# Substitutions in a minibinder against a DUF1795 protein

The target was a DUF1795 domain-containing protein from Pseudomonadota.

Target sequence: MRYHFQEGHIEAPDHVTDRTVHLLAPTPGTGEMTVAISKDLLEAGETPPEFLQRQLGDLSRQVAKFSRGEVQPATLGAPEQKIGGSKFTVSYKQQGRMVHHVQSLFLLPDGRTVLNLTFSLPVPFTEEHLRQVDGVLASFVLRQ

Starting binder sequence: SQRLISFLRKEAYIMAANKARIDGEDGSGDTVRRLRESLQSFLRRINALAAAGDEEGLVALMRELSQ

Folding the sequences together gives this model.
Amino acid sequence: MRYHFQEGHIEAPDHVTDRTVHLLAPTPGTGEMTVAISKDLLEAGETPPEFLQRQLGDLSRQVAKFSRGEVQPATLGAPEQKIGGSKFTVSYKQQGRMVHHVQSLFLLPDGRTVLNLTFSLPVPFTEEHLRQVDGVLASFVLRQ
Amino acid sequence: SQRLISFLRKEAYIMAANKARIDGEDGSGDTVRRLRESLQSFLRRINALAAAGDEEGLVALMRELSQ
Repeated sequence: MRYHFQEGHIEAPDHVTDRTVHLLAPTPGTGEMTVAISKDLLEAGETPPEFLQRQLGDLSRQVAKFSRGEVQPATLGAPEQKIGGSKFTVSYKQQGRMVHHVQSLFLLPDGRTVLNLTFSLPVPFTEEHLRQVDGVLASFVLRQ
Repeated sequence: SQRLISFLRKEAYIMAANKARIDGEDGSGDTVRRLRESLQSFLRRINALAAAGDEEGLVALMRELSQ
């Protein structure tokens, strides 16, 4: 099968699963957030809320002092081609310290692919951080 | 459950990056190289477990990273 990536495409084997995670790690000392981008497939008959509950259940069993904020509506892309979805804050204990995420989920126009963008900081998200998250989400352009 | 493996892999990536960031903030003269080597080691482990379809191995690694 033809597999496309940033630099081009290859003819890859037909029976493979694309497990790509785009990890954008900040330069040390800058205070920038870590960004992780991944995709998943909905199960047959599964709704995005059901998918979300399953993902959160899995995470909450794996970490200490798990906490989740209210699920809020979120928007991916520019107003003329926006995709609706959900976002929420998550915190948990790692290495004796609290870590904080904003996790966002968007069902793409194919009706089956869930795009995940997760933003991570070692401190709670401020209003300015949340504006930065929304700015990154708004910058999305779906490749045609 | 390949979708669960993909989810666990993504979470393990974030946790490994966070650990590398936390360890680098402790500041030694050798810190940048140690951070890079530590992160690369975790990413190799995560990729090997995911390629094997080893869900239990990924869970165990996430628990190690959340210690």

All structures and outcomes described here were computed, and no affinity was measured.

## Along the first helix

The first mutant carried G24A, at the end of the binder's first helix, where glycine had no stable contact with the target. It was predicted to bind better and became the baseline, the design on which mutants were built and judged until one improved on it. A24 made no stable contact either, although contacts shifted elsewhere. Alanine favors a helix more than glycine does, so it may have steadied the binder's own structure.

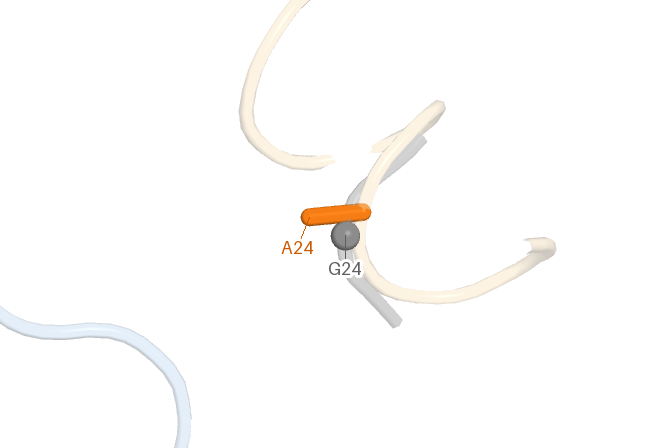
G24A, with no target residue near enough to draw; close-ups show the old side chain in gray, the new one in orange and target residues in blue. Only one of the repeated predictions is pictured each time, with dashes for its possible hydrogen bonds; the text counts only contacts that most of the models share.

S6D replaced a serine that hydrogen-bonded to target R19. Computed binding was essentially unchanged, and the baseline stood. The aspartate formed a salt bridge with R19, but its attraction may have been offset by the cost of shedding water.

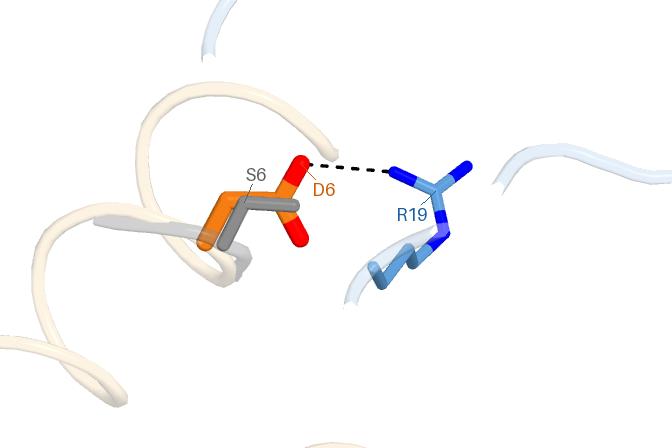
S6D beside target R19.

The next mutant combined K10Q with L35A in the second helix. K10 had rested against target V21 and S38, and L35 against target P28. The pair gave a predicted gain and was carried forward. Q10 added contact with target A36 and hydrogen bonds to S38 and T118, while A35 no longer reached P28. Either the new bonds or the reduced bulk beside P28 could have helped.

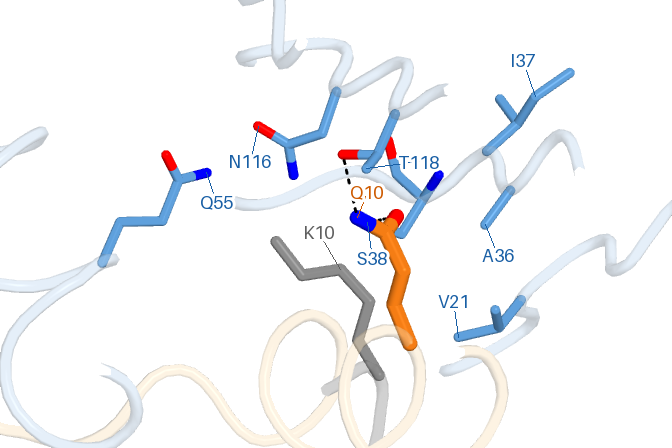
K10Q among target V21, A36, S38 and T118.

K19N, E25D and M62H altered the binder's first helix, the following loop and the third helix. K19 had touched target Q95, E25 had formed a salt bridge with target R97, and M62 had touched target L59. Computed binding went down sharply. The binder could not be placed reliably, so no contacts explained the loss. Shortening two polar side chains and replacing a flexible, nonpolar methionine were all plausible causes.

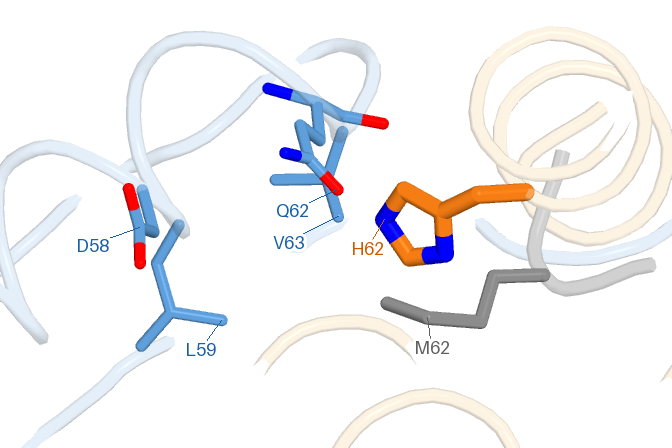
M62H near target D58, L59, Q62 and V63.

I14F came with L65I. I14 had nestled among target strand residues A36, H101 and T118, while the backbone of L65 hydrogen-bonded to target Q94. The result was a large predicted loss, with no dependable model of the complex. A phenyl ring may have been too large for the I14 site, though a β-branched isoleucine could also have disturbed the third helix.

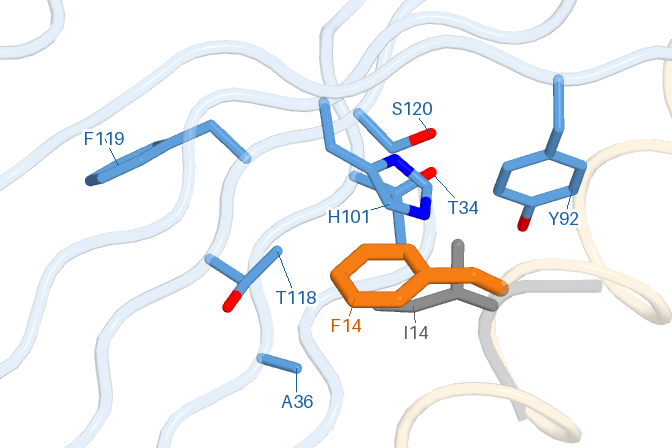
I14F among target T34, A36, H101 and T118.

F7L, D23L and E25H were tested together. F7 had lain against target Q55 and L56, D23 had hydrogen-bonded to target Q95, and E25 had paired with target R97. This mutant was predicted to bind more weakly. L7 still met the target helix, at Q55 and D58, but neither of the other new residues held a contact. Losing the polar links to Q95 and R97 was a possible cause.

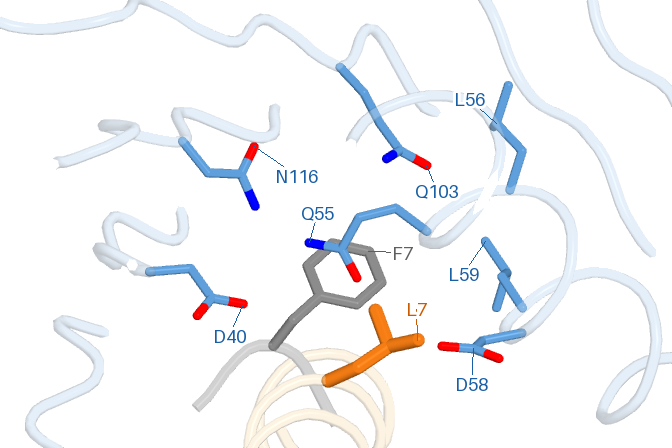
F7L facing target Q55, L56, D58 and L59.

## The target loop around P28

R21Q changed a first-helix arginine that touched target P26 and P122 and hydrogen-bonded to the backbone of E32. Computed binding went up markedly, and the substitution entered the baseline. Q21 hydrogen-bonded to the backbone of target P26, T27, G29 and G31, and it joined binder A20, A24 and A35 against target P28. A neutral side chain probably let this loop settle closer than the long, charged arginine had.

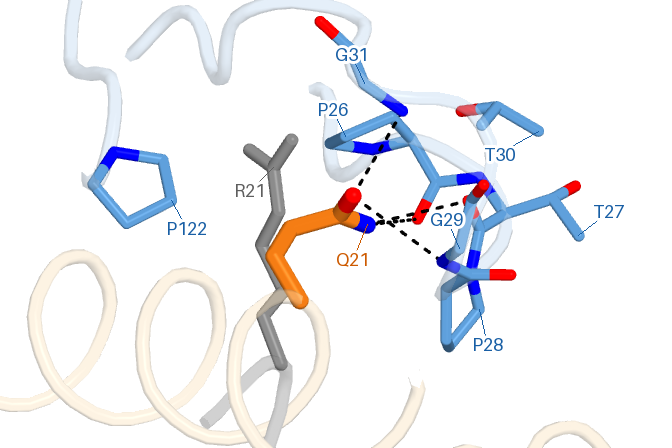
R21Q beside the target loop from P26 to G31, and P122.

F7S and Q21Y replaced that glutamine along with the phenylalanine then touching target Q55, D58 and L59. Predicted binding stayed about level, and neither was kept. S7 only grazed D58, while Y21 lay against target G31, L121 and P122 without the loop hydrogen bonds. Those bonds therefore seemed replaceable, although opposing effects of the two substitutions could have cancelled.

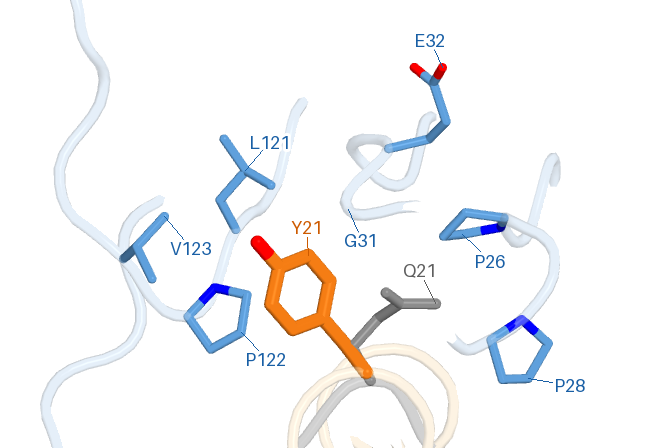
Q21Y among target P28, G31, L121 and P122.

## The target's strands and their edges

I14N and M15N changed the middle of the first helix. I14 had occupied its site at target A36, H101 and T118, and M15 had leaned on target Y92 and Q94. The pair was predicted to impair binding severely, and no reliable bound arrangement emerged. Polar amides were probably poor replacements for nonpolar side chains here, since burying an amide is costly without hydrogen-bond partners.

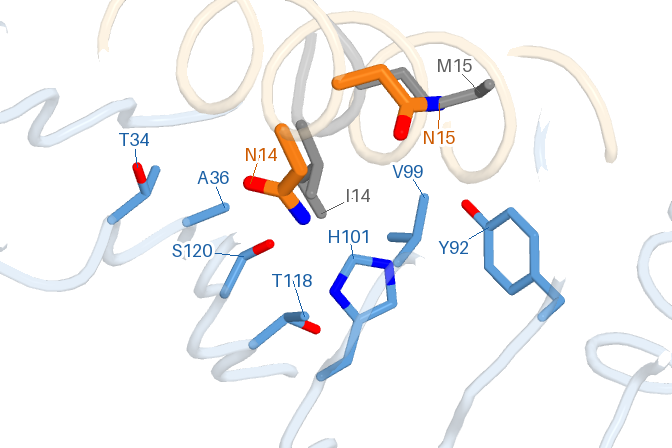
I14N and M15N near target A36, Y92, H101 and T118.

Q10K restored the original lysine in place of a glutamine that touched target V21 and A36 and hydrogen-bonded to S38. It made no appreciable difference to computed binding, so Q10 stayed. K10 retained only the V21 contact. The glutamine's extra contacts apparently mattered little, which suggested that L35A had contributed to the earlier predicted gain.

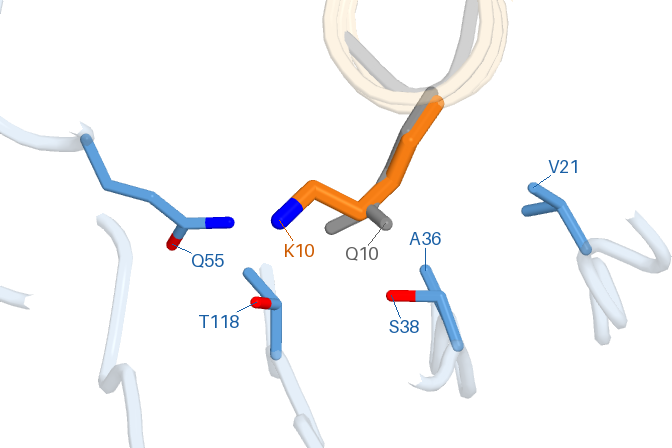
Q10K near target V21, A36 and S38.

Another mutant carried Q2T, Y13I and L43V. Q2 had brushed target R19, Y13 had covered target V21 and L23, and L43 had reached L23 from the second helix. It was predicted to bind far worse. T2 still brushed R19, but I13 touched only L23 and V43 lost steady contact. Thinner coverage of this hydrophobic patch was the likely cost.

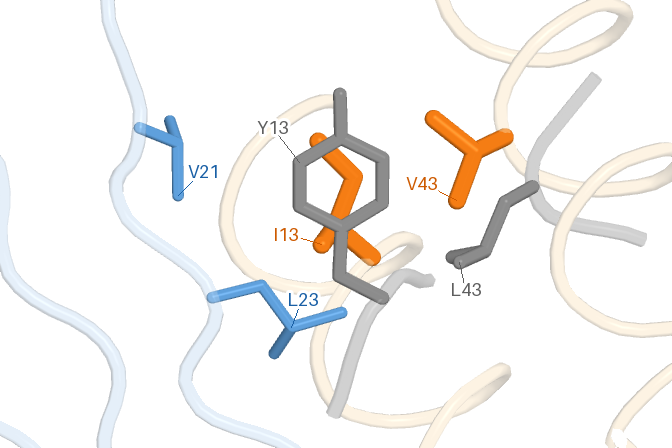
Y13I and L43V beside target V21 and L23.

R9Y was paired with M15L. R9 had hydrogen-bonded to the backbone of target R19, and M15 had contacted target Y92 and Q94. A large predicted loss followed. The modelled complex was too uncertain to show whether the arginine's bond or the methionine's unbranched shape was missed more.

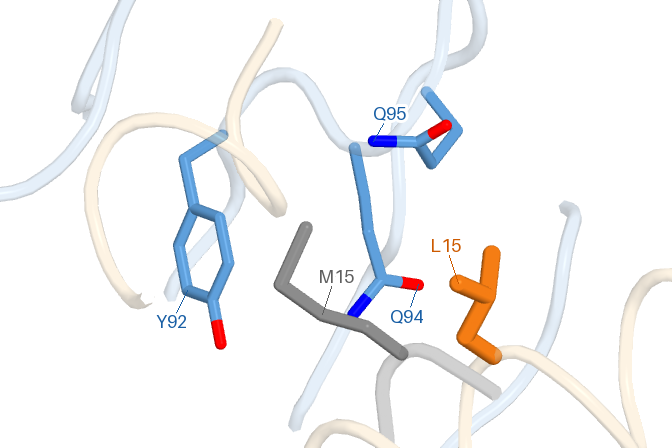
M15L near target Y92, Q94 and Q95.

E11R reversed the charge of a first-helix residue that lay against target L59. Computed binding went down steeply. R11 kept that contact and added a hydrogen bond to target Q103, while binder F7 lost target D58 and binder Q21 lost its packing against target P26. These small shifts did not readily explain the result, but arginine's length or charge may have suited the site poorly.

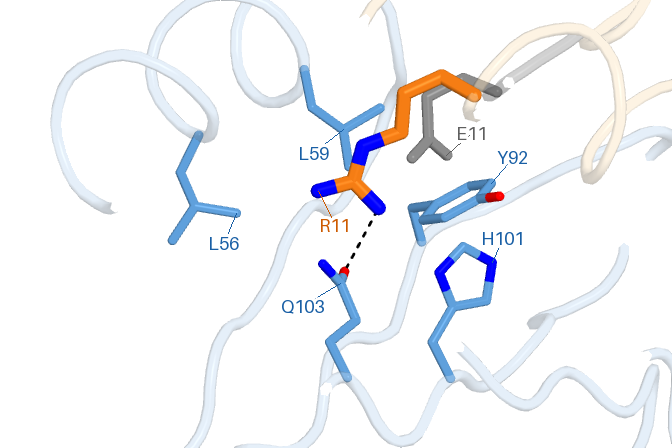
E11R among target L59, Y92, H101 and Q103.

K19Y and L43V replaced residues touching target Q95 and L23, respectively. Together they were predicted to impair binding greatly. Y19 contacted target Q95 and R97 and hydrogen-bonded to the Q95 backbone. However, V43 lost L23, binder L4 and F7 lost target D58, and binder R9 lost its bond to target R19. Accommodating the ring may have shifted the first helix at the expense of its other end.

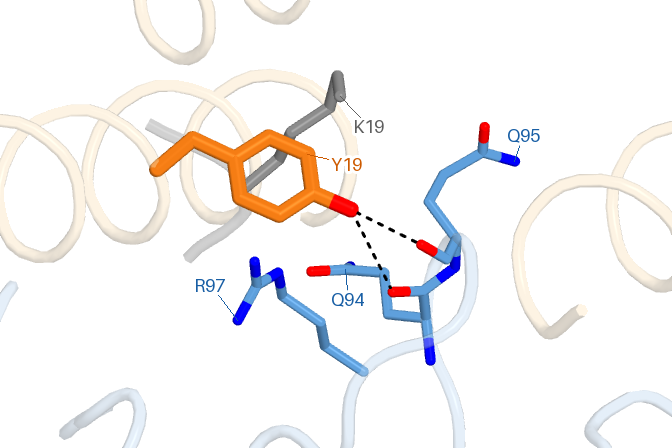
K19Y beside target Q94, Q95 and R97.

L43V was then made alone, shortening the leucine that touched target L23. Computed binding held about steady, and the baseline kept L43. Valine made only a glancing contact with L23, so close packing from this position appeared dispensable. That pointed to K19Y, and to Y13I more plausibly than the peripheral Q2T, in the two earlier losses involving L43V, although combined effects remained possible.

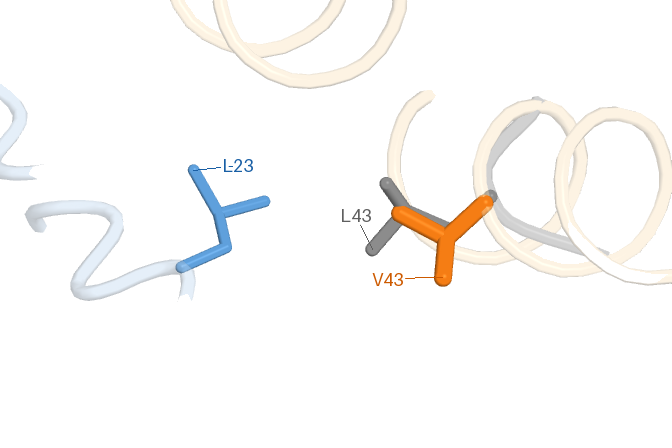
L43V beside target L23.

Q10F, Y13R and A24I all fell on the first helix. Q10 had contacted target V21, A36 and S38, Y13 had covered target V21 and L23, and A24 had touched target P28. The mutant was predicted to bind much more weakly and had no trustworthy placement. A charge on the hydrophobic patch, or crowding by either larger side chain, could have been responsible.

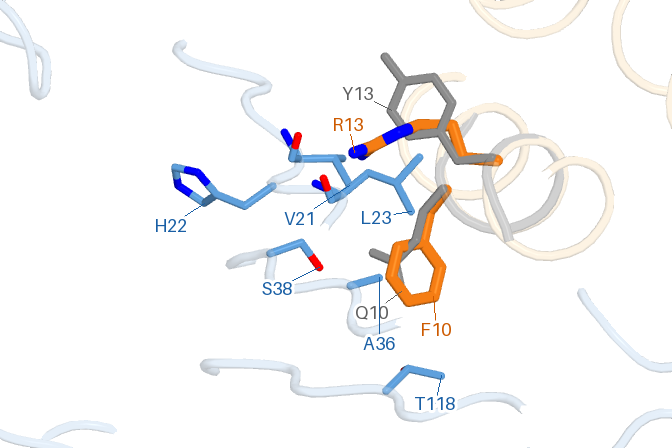
Q10F and Y13R, laid onto the baseline's pose, near target V21, L23, A36 and S38.

## Around target Q94 and Q95

S6D and Q10K were combined with S66L, near the end of the third helix. S6 had lightly touched target R19, Q10 had contacted target V21, A36 and S38, and S66 had shared a backbone hydrogen bond with target Q95. This mutant was predicted to bind more tightly and became the baseline. D6 formed a salt bridge with R19, and K10 touched V21. L66 kept the backbone bond and added packing against target V63, Y92 and Q94. Since S6D and Q10K had each changed little alone, this packing was the likeliest reason, though S66L was not tested by itself.

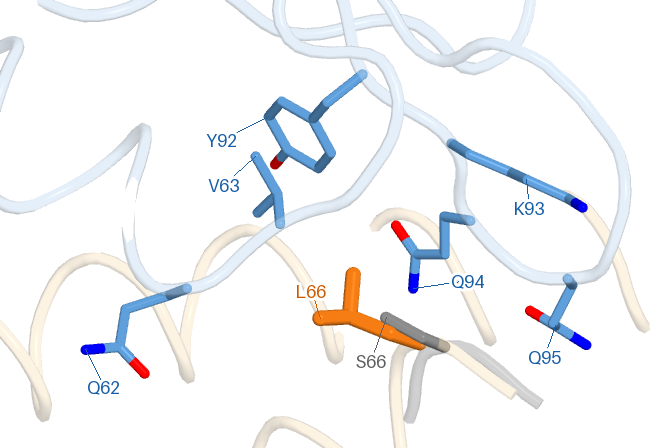
S66L among target V63, Y92, Q94 and Q95.

I22F enlarged a first-helix residue that sat against target Q95, R97 and P122. It brought a predicted loss and was not kept. F22 reached target Q94 and V99 as well, but hydrogen bonds from binder Q21 to target P26 and from binder D23 to target Q95 disappeared. The ring may have made its extra contacts by displacing its neighbors.

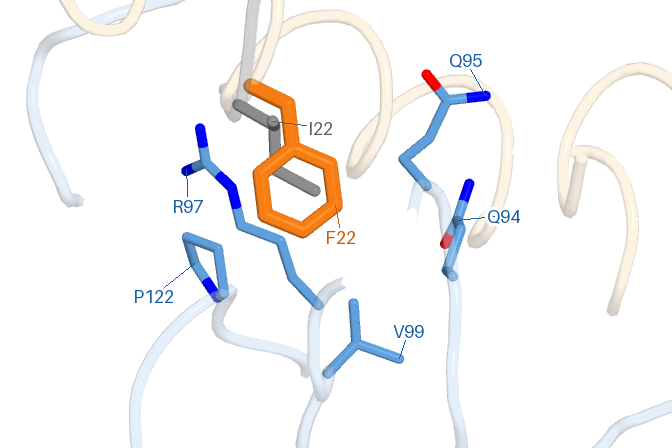
I22F among target Q94, Q95, R97, V99 and P122.

## The interface as a whole

The best design carried S6D, R21Q, G24A, L35A and S66L, with lysine restored at position 10. It was predicted to bind far better than the starting binder.

Final binder sequence: SQRLIDFLRKEAYIMAANKAQIDAEDGSGDTVRRARESLQSFLRRINALAAAGDEEGLVALMRELLQ

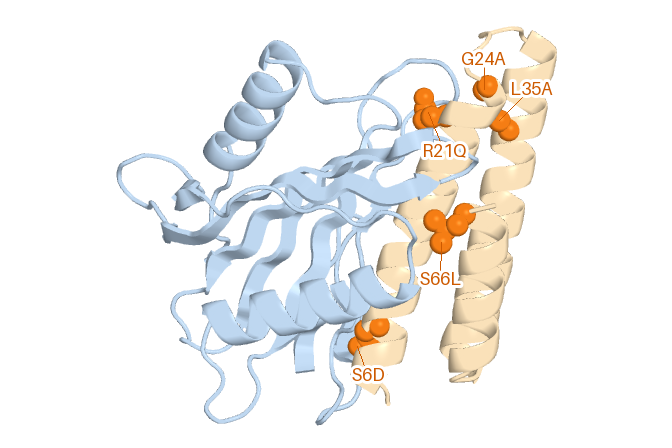
The final complex, with the target in pale blue, the binder in pale orange and side chains that differ from the start as orange spheres.

The predictions favored a first helix that laid hydrophobic side chains across the target's strands: Y13 over target V21 and L23, I14 among target A36, H101 and T118, and M15 against target Y92. Every mutant that altered these binder positions showed a large predicted loss, though each carried more than one substitution.

Beside the target's P28 loop, the models preferred a neutral residue to arginine at binder position 21, with glutamine bonding to the loop backbone and small alanines at 24 and 35. In the favored design, leucine at 66 also covered target V63 and Y92, while binder K19, D23 and E25 met target Q95 and R97. Binder positions 6, 10 and 43 tolerated the single substitutions tried.

The predictions argued against arginine at binder position 11, phenylalanine at 22 and probably tyrosine at 19. Each made new local contacts while others were lost elsewhere, so the favored side chains were those that fitted without disturbing the rest of the interface.